# Designing an antibody Fv against a crAss001_48 related protein

The target is a crAss001_48 related protein from Limosilactobacillus.

Target sequence (residues unprefixed): MSNKELLDKIMVEKADLDSKLGRLEKFIRSSKFYDLLLQHRHVLLEQYKAMGSYSVALLERIILVRQEMGVFGNEDNRPSEYVSNTEEK

Starting Fv (heavy chain H: and light chain L:, each numbered sequentially): VH: EVQLLESGGGLVQPGGSLRLSCAASGIIFSEENSMYWVRQAPGKGLEWIGSIRFFGGVFTYYADSAKGRFTISRDNSKNTLYLQMNSLRAEDTAVYYCARGRVGTRFALDLWGQGTLVTVSS VL: DIQMTQSPSSLSASVGDRVTITCQASESVDSNYLAWYQQKPGKAPKLLIYRASSLQSGVPSRFSGSGSGTDFTLTISSLQPEDFATYYCQQNNISLFNKSTFGGGTKVEIK

Predicted complex (target, then binder):
Amino acid sequence: MSNKELLDKIMVEKADLDSKLGRLEKFIRSSKFYDLLLQHRHVLLEQYKAMGSYSVALLERIILVRQEMGVFGNEDNRPSEYVSNTEEK
Amino acid sequence: EVQLLESGGGLVQPGGSLRLSCAASGIIFSEENSMYWVRQAPGKGLEWIGSIRFFGGVFTYYADSAKGRFTISRDNSKNTLYLQMNSLRAEDTAVYYCARGRVGTRFALDLWGQGTLVTVSS
Amino acid sequence: DIQMTQSPSSLSASVGDRVTITCQASESVDSNYLAWYQQKPGKAPKLLIYRASSLQSGVPSRFSGSGSGTDFTLTISSLQPEDFATYYCQQNNISLFNKSTFGGGTKVEIK
């Protein structure tokens, strides 16, 4: 699997996850969330945290794959955060 | 050059309002970054005030001390983060910092502005 | 909310001493979201350690972090004059959802 194919797959996976995560956060912030029994609220909050951690991991994978493509590809493909370390020379 | 610069601090009376700005250069407000407001009262420790995150949607989070009174927003065209502070109280007197976390450090605050002083006093 | 308790609140030590600062969380914290900062008077904080034990770029190797669960430690193996500062731990164990919390700080004074 090429880096481009891997990047596309991870980006699709993250987009699907983030759509679900955003809907879950809106529900948790709503008054309807408090209509649930306490045990259900606790488990949903644990699910929400797990989904957030998953999204963070996928984002880091996207960044790493993009960096590998920048090492092997055209410099115009460099991530914008690439210049953020100039203060540490 | 990557940097953050706060502005908008000053003297304000209790019940008043201020809007702080955090101008970012060399940083894009994207899902790879989260932005934070942290304050420090004179002679006291650091207190997280709120954050804005850009994945799963754009969401803001607030400390109890800020909830209902402070609002975090941004203007992507100006690459600027804002903290709108309303109903200010004497205990809000502090140096206010903006800070950035990146996904690679799991959002540890690896870049800070120099801070802007807010004094709430009659 | 997670409380972060630092110990000691202040200490005095000599150049060359080994200094240990602790941070205790009121409930278990994912070490991936535990960080340590140094702050000198009149300056913004500076990141030292992220993910409990990873050294930030440009930070001297005499600084190290360890711990998991509720107990975390920052160690300065051989204190230098420039290490006079206040140190803070921070948990940011939400990625998205929990409130962030700093410890109360530890002031390190050089004798």

None of these binders has been made or assayed; all structures and binding effects are predictions.

## Heavy-chain loops and CDR-L3

Problem: How does H:N33Y/H:V103Y, which puts tyrosines in CDR-H1 and CDR-H3, compare with the starting baseline?

Solution: It is a far poorer predicted binder and is dropped. Originally H:V103 rests against V56 and L59, while H:N33 has no consistent partner. The variant cannot be placed reliably on the target. Crowding is plausible, but neither edit can be blamed individually.

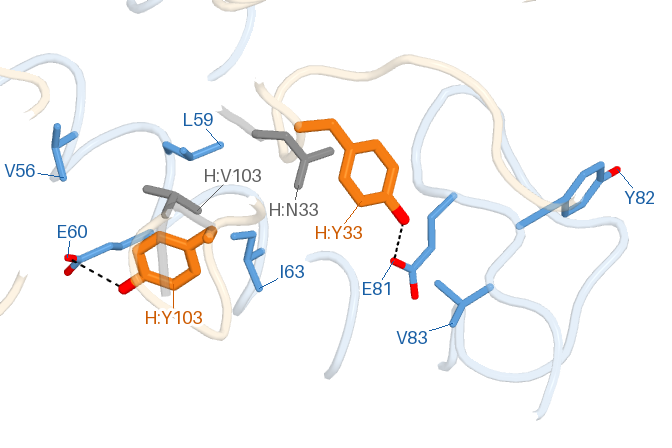
H:N33Y/H:V103Y near V56, L59, E60 and I63, with old side chains gray, new ones orange and target residues blue. The close-ups each come from a single predicted structure, whose polar contacts are dashed; the discussion ignores those that don't recur across predictions.

Problem: What does L:S95F do in CDR-L3?

Solution: It is predicted to stabilize the complex and becomes the baseline. Serine makes no lasting contact, whereas phenylalanine lies against Y48, K49, G52 and V56. Glycine has no side chain, so G52 probably leaves a hollow on the helix that the ring can fill. The binder also shifts, bringing H:F55 against L59.

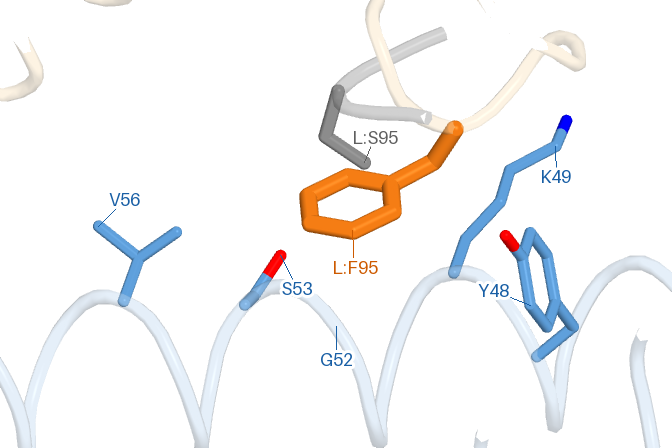
L:S95F beside Y48, K49, G52 and V56, with the old binder superimposed on the new pose.

Problem: Does the aromatic edit H:I28F in CDR-H1 matter?

Solution: Predicted binding is essentially unchanged, and isoleucine stays. H:I28 contacts Y82, while phenylalanine only grazes E75, D76 and N77. These residues lie beyond the main helical site and may contribute little.

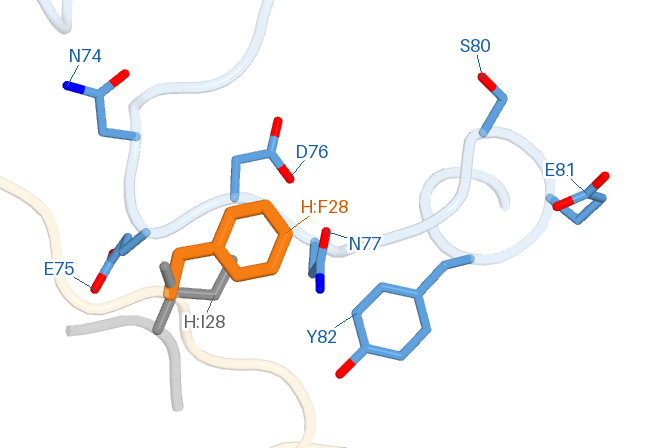
H:I28F with E75, D76, N77 and Y82.

Problem: What follows from H:F55L, a smaller hydrophobic residue in CDR-H2?

Solution: Predicted binding is improved, and the edit is kept. Phenylalanine touches S55, V56 and L59; leucine retains the latter two, and a shift brings H:F59 against G22. Leucine may fit this aliphatic patch more comfortably, though the contacts alone do not explain the gain.

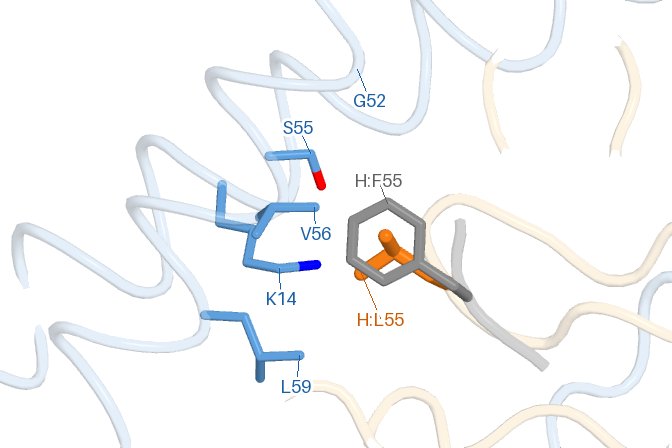
H:F55L beside S55, V56 and L59.

Problem: How does H:G104M/L:F97Y, spanning CDR-H3 and CDR-L3, fare?

Solution: It scores above the baseline, and both edits carry forward. H:G104 hardly reaches E60, but methionine lies along E60 and I63. L:F97 contacts the target's I28, L45 and Y48, whereas tyrosine has no steady partner. In the adjusted pose, L:F95 trades V56 for L21. Methionine covering nonpolar surface is a plausible source of the gain, but this variant does not separate the edits.

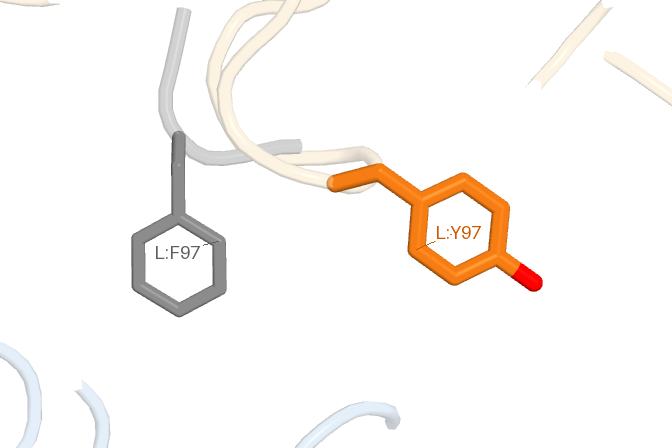
L:F97Y, with the old binder superimposed on the new pose and no target residue near enough to draw.

Problem: What happens when L:F95L replaces the ring with a branched chain?

Solution: The edit is predicted to destabilize the complex greatly, so phenylalanine stays. The ring reaches L21, Y48, K49 and G52; leucine keeps only G52, and L:N98 loses its hydrogen bond to Y48. Hydrophobicity alone appears insufficient here.

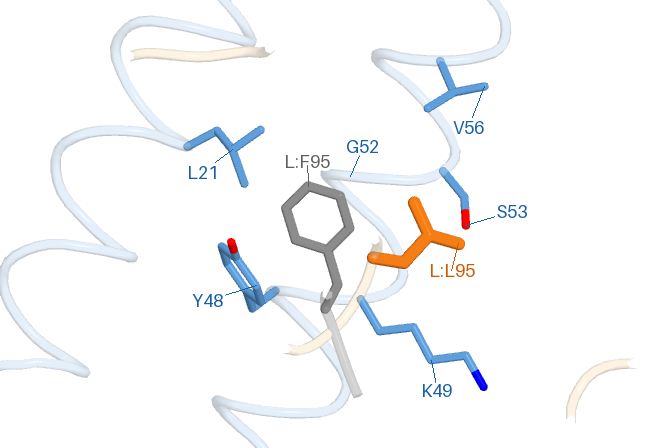
L:F95L with L21, Y48, K49 and G52.

## CDR-H1 and CDR-H2

Problem: What is the effect of H:E32Y/H:L55F?

Solution: The pair is predicted to be neutral and is not adopted. H:E32 touches I63; tyrosine adds L59, I62 and a hydrogen bond to R66. Either residue at H:55 contacts S55, V56 and L59. Since leucine is favored in the earlier comparison, opposing effects might cancel, but H:E32Y is not examined alone.

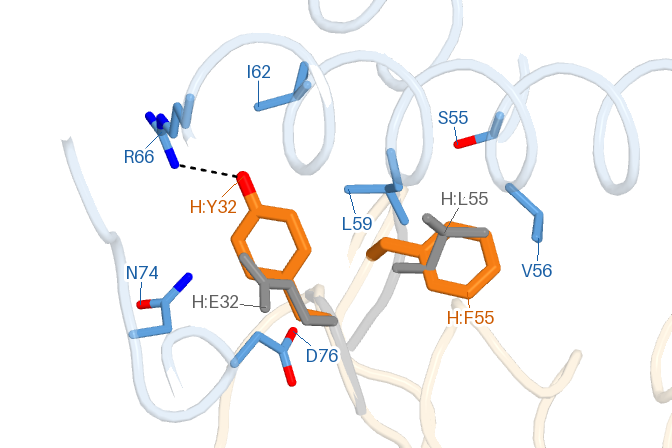
H:E32Y/H:L55F near S55, V56, L59, I62 and R66, with the old binder superimposed on the new pose.

Problem: Does adding a methyl group through H:G56A make a difference?

Solution: Predicted binding is about the same, and the baseline stands. Glycine skims K14 and D18, while alanine settles against D18 and L21. H:F59 also gains neighbors, so extra contact need not bring a predicted benefit.

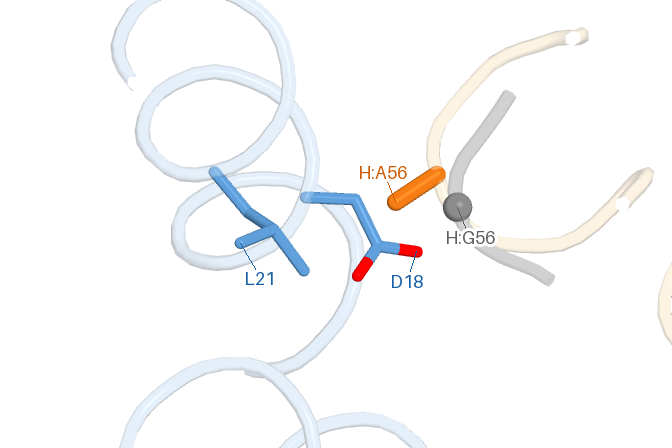
H:G56A beside D18 and L21.

Problem: How does the complex respond to H:V58P, which constrains the CDR-H2 backbone?

Solution: The variant scores level with the baseline and is set aside. Neither residue engages the target consistently, which may explain the tolerance despite a shift in pose.

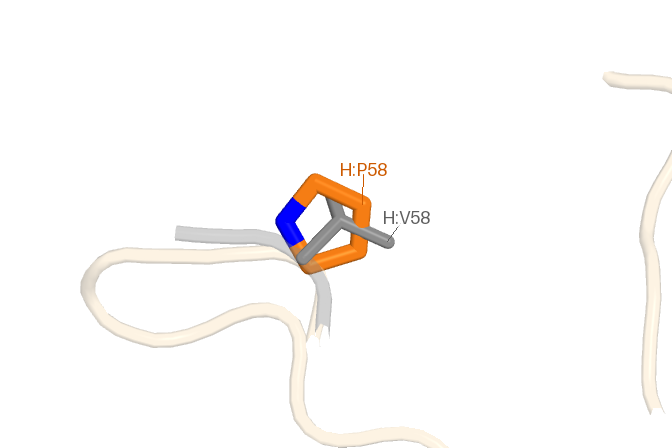
H:V58P, with no target residue close enough to show.

## The light chain and CDR-H3

Problem: What does L:Y33I do in CDR-L1?

Solution: Predicted binding is reduced, so tyrosine remains. It only brushes S53 and V56, and isoleucine makes no regular contact. However, the binder moves, losing the contacts of H:Y61 with E25 and H:V103 with V56, along with the L:N98 hydrogen bond to Y48. Tyrosine may help set the binder's orientation.

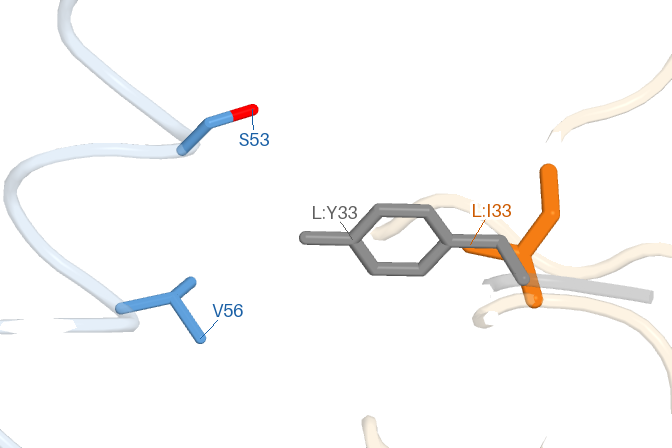
L:Y33I near S53 and V56.

Problem: What comes of placing a charge in CDR-H3 with H:M104E?

Solution: The edit is predicted to be deleterious and is discarded. Methionine lies against E60 and I63, which glutamate scarcely reaches. A carboxylate probably suits neither the negative E60 nor the nonpolar I63.

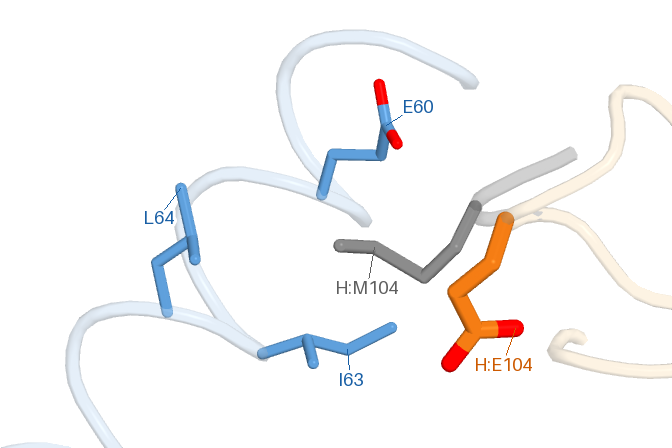
H:M104E beside E60, I63 and L64.

Problem: How does L:F95Y/L:L96F compare with the baseline?

Solution: It scores far below, and neither edit is kept. Tyrosine at L:95 holds G52 and gains V56 but loses L21, Y48 and K49. Either residue at L:96 touches K49. The added hydroxyl may displace the ring, although the second edit could also contribute.

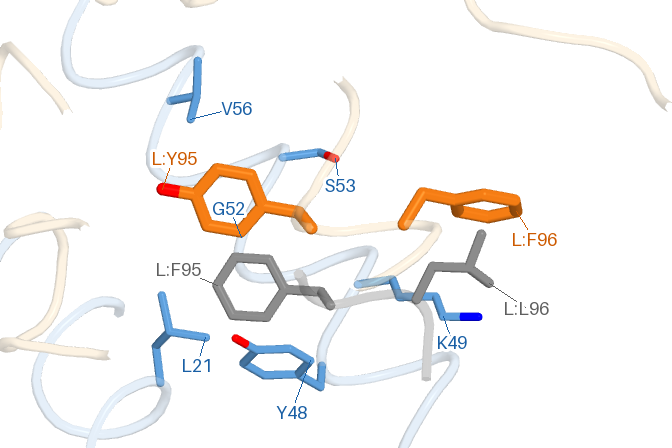
L:F95Y/L:L96F with L21, Y48, K49, G52 and V56.

## Small and polar heavy-chain residues

Problem: Does removing a methyl group through H:T60S matter?

Solution: The edit is predicted to be neutral, and threonine stays. Both residues hydrogen-bond to R29 through the backbone, which presumably makes the methyl dispensable.

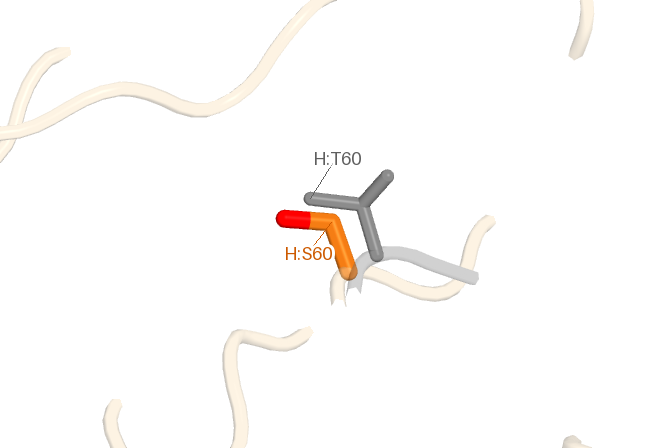
H:T60S, with no target residue drawn.

Problem: What results from H:G56A/H:T105S?

Solution: Predicted binding is effectively unchanged, as is the baseline. Alanine again meets D18 and L21, replacing glycine's faint contacts with K14 and D18. Neither threonine nor serine at H:105 has a stable target partner.

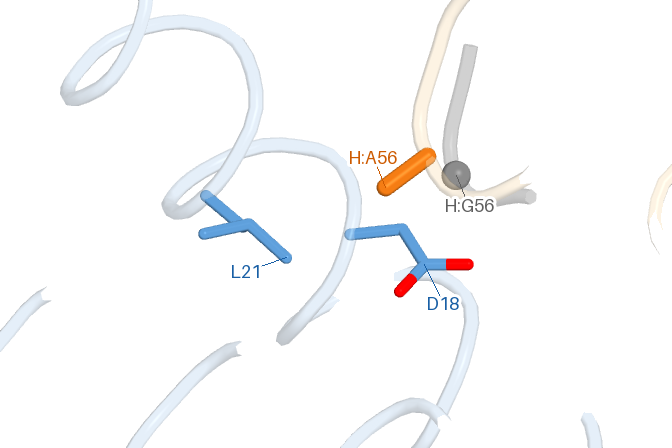
H:G56A near D18 and L21.

Problem: What happens when H:E31G removes an acidic side chain from CDR-H1?

Solution: The variant is a poorer predicted binder, so glutamate is retained. H:E31 forms a salt bridge with K14 and leans on L59, although it sits near the like-charged D18. Glycine keeps only a trace of the L59 contact. The lost attractions seem to outweigh any relief from repulsion.

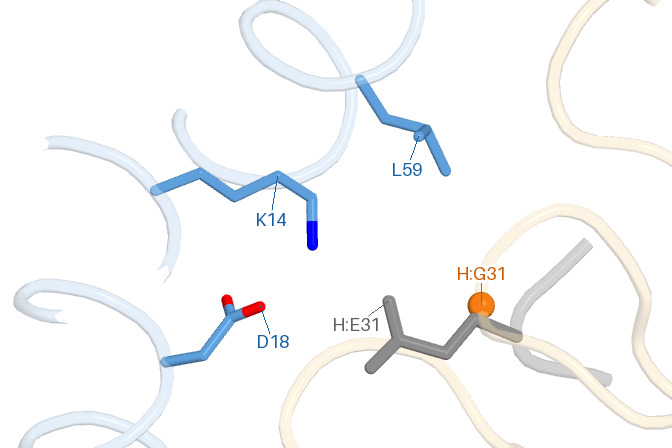
H:E31G with K14, D18 and L59.

## Light-chain loops and CDR-H2

Problem: How does a positive charge in CDR-L1, L:Y33R, fare?

Solution: It is predicted to destabilize the complex and is rejected. Arginine loses tyrosine's light touch on S53 and V56, and the same contacts with E25, V56 and Y48 disappear elsewhere as with isoleucine. Two different replacements behaving alike suggest a positioning role for tyrosine.

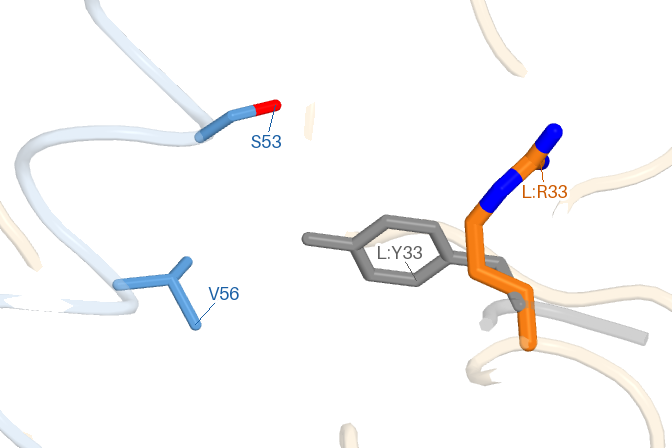
L:Y33R near S53 and V56.

Problem: What is the effect of the polar pair H:G56S/L:F95K?

Solution: Predicted binding is sharply reduced, and the baseline holds. The binder takes a different pose, with serine against K14 and A15 where glycine only skims K14 and D18. Lysine meets G52, S53 and V56, giving up the ring's contacts with L21, Y48 and K49. Losing the ring is a likely cause, though the edits are not separated.

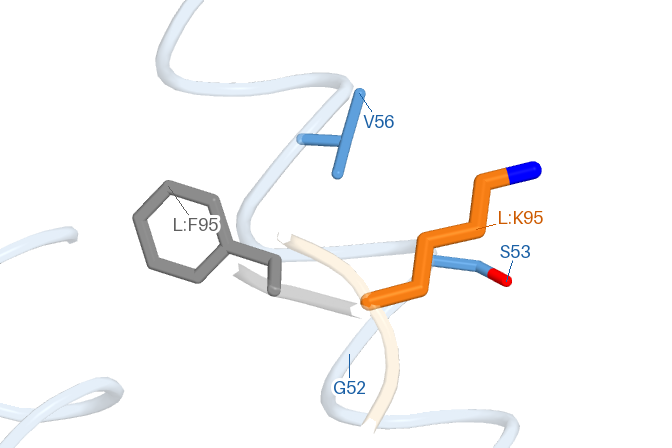
L:F95K near G52, S53 and V56, with the old binder superimposed on the new pose.

Problem: What does H:F59Y/L:F95L do?

Solution: The pair is predicted to be strongly deleterious and is dropped. In the baseline, H:F59 touches E25 and L:F95 sits among L21, Y48, K49 and G52; the variant yields no dependable structure to compare. L:F95L alone already causes a large predicted loss, so the effect of H:F59Y is unknown.

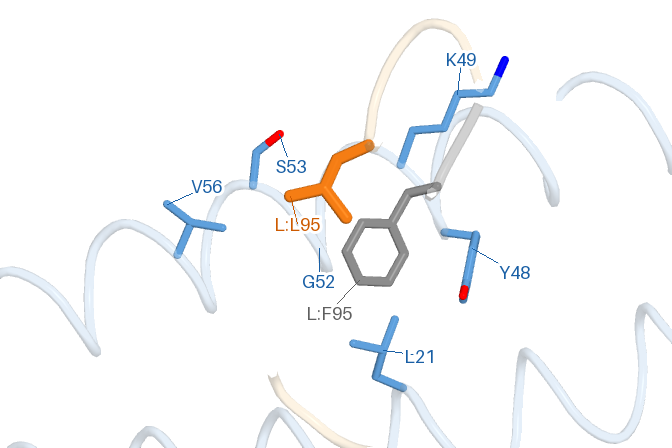
L:F95L beside L21, Y48, K49 and G52.

## The whole interface

The best design carries H:F55L/H:G104M/L:S95F/L:F97Y. It is a far better predicted binder than the starting Fv, and its interface is modelled with confidence.

Final sequence: VH: EVQLLESGGGLVQPGGSLRLSCAASGIIFSEENSMYWVRQAPGKGLEWIGSIRFLGGVFTYYADSAKGRFTISRDNSKNTLYLQMNSLRAEDTAVYYCARGRVMTRFALDLWGQGTLVTVSS VL: DIQMTQSPSSLSASVGDRVTITCQASESVDSNYLAWYQQKPGKAPKLLIYRASSLQSGVPSRFSGSGSGTDFTLTISSLQPEDFATYYCQQNNIFLYNKSTFGGGTKVEIK

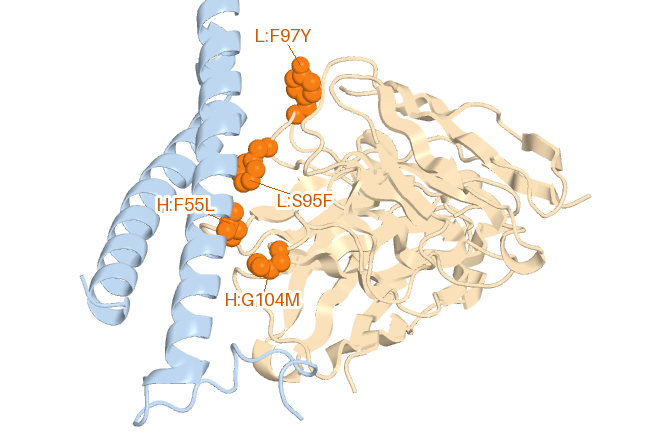
The final complex, with the target pale blue, the binder pale orange and side chains that differ from the start as orange spheres.

The predictions favor well-fitted nonpolar side chains against the target's helices. The clearest preference is phenylalanine at L:95, covering G52 and reaching L21, Y48 and K49. Leucine is favored at H:55 against V56 and L59, a patch shared with H:V103. Methionine suits H:104 beside E60 and I63, although its predicted gain comes paired with L:F97Y.

Around this core, the predictions favor keeping glutamate at H:31 for K14 and tyrosine at L:33, probably for orientation. The model also shows salt bridges from H:R53 to E25 and H:R106 to E60, and hydrogen bonds from H:Y61 to E25 and L:N98 to Y48, though no variant edits these positions.

The predictions argue against leucine at L:95, glutamate at H:104, glycine at H:31, and isoleucine or arginine at L:33. Tyrosine or lysine at L:95, and tyrosines at H:33 and H:103, also look unfavorable, but only on evidence from paired edits. The edits tried at H:28, H:56, H:58, H:60 and H:105 offer no predicted gain.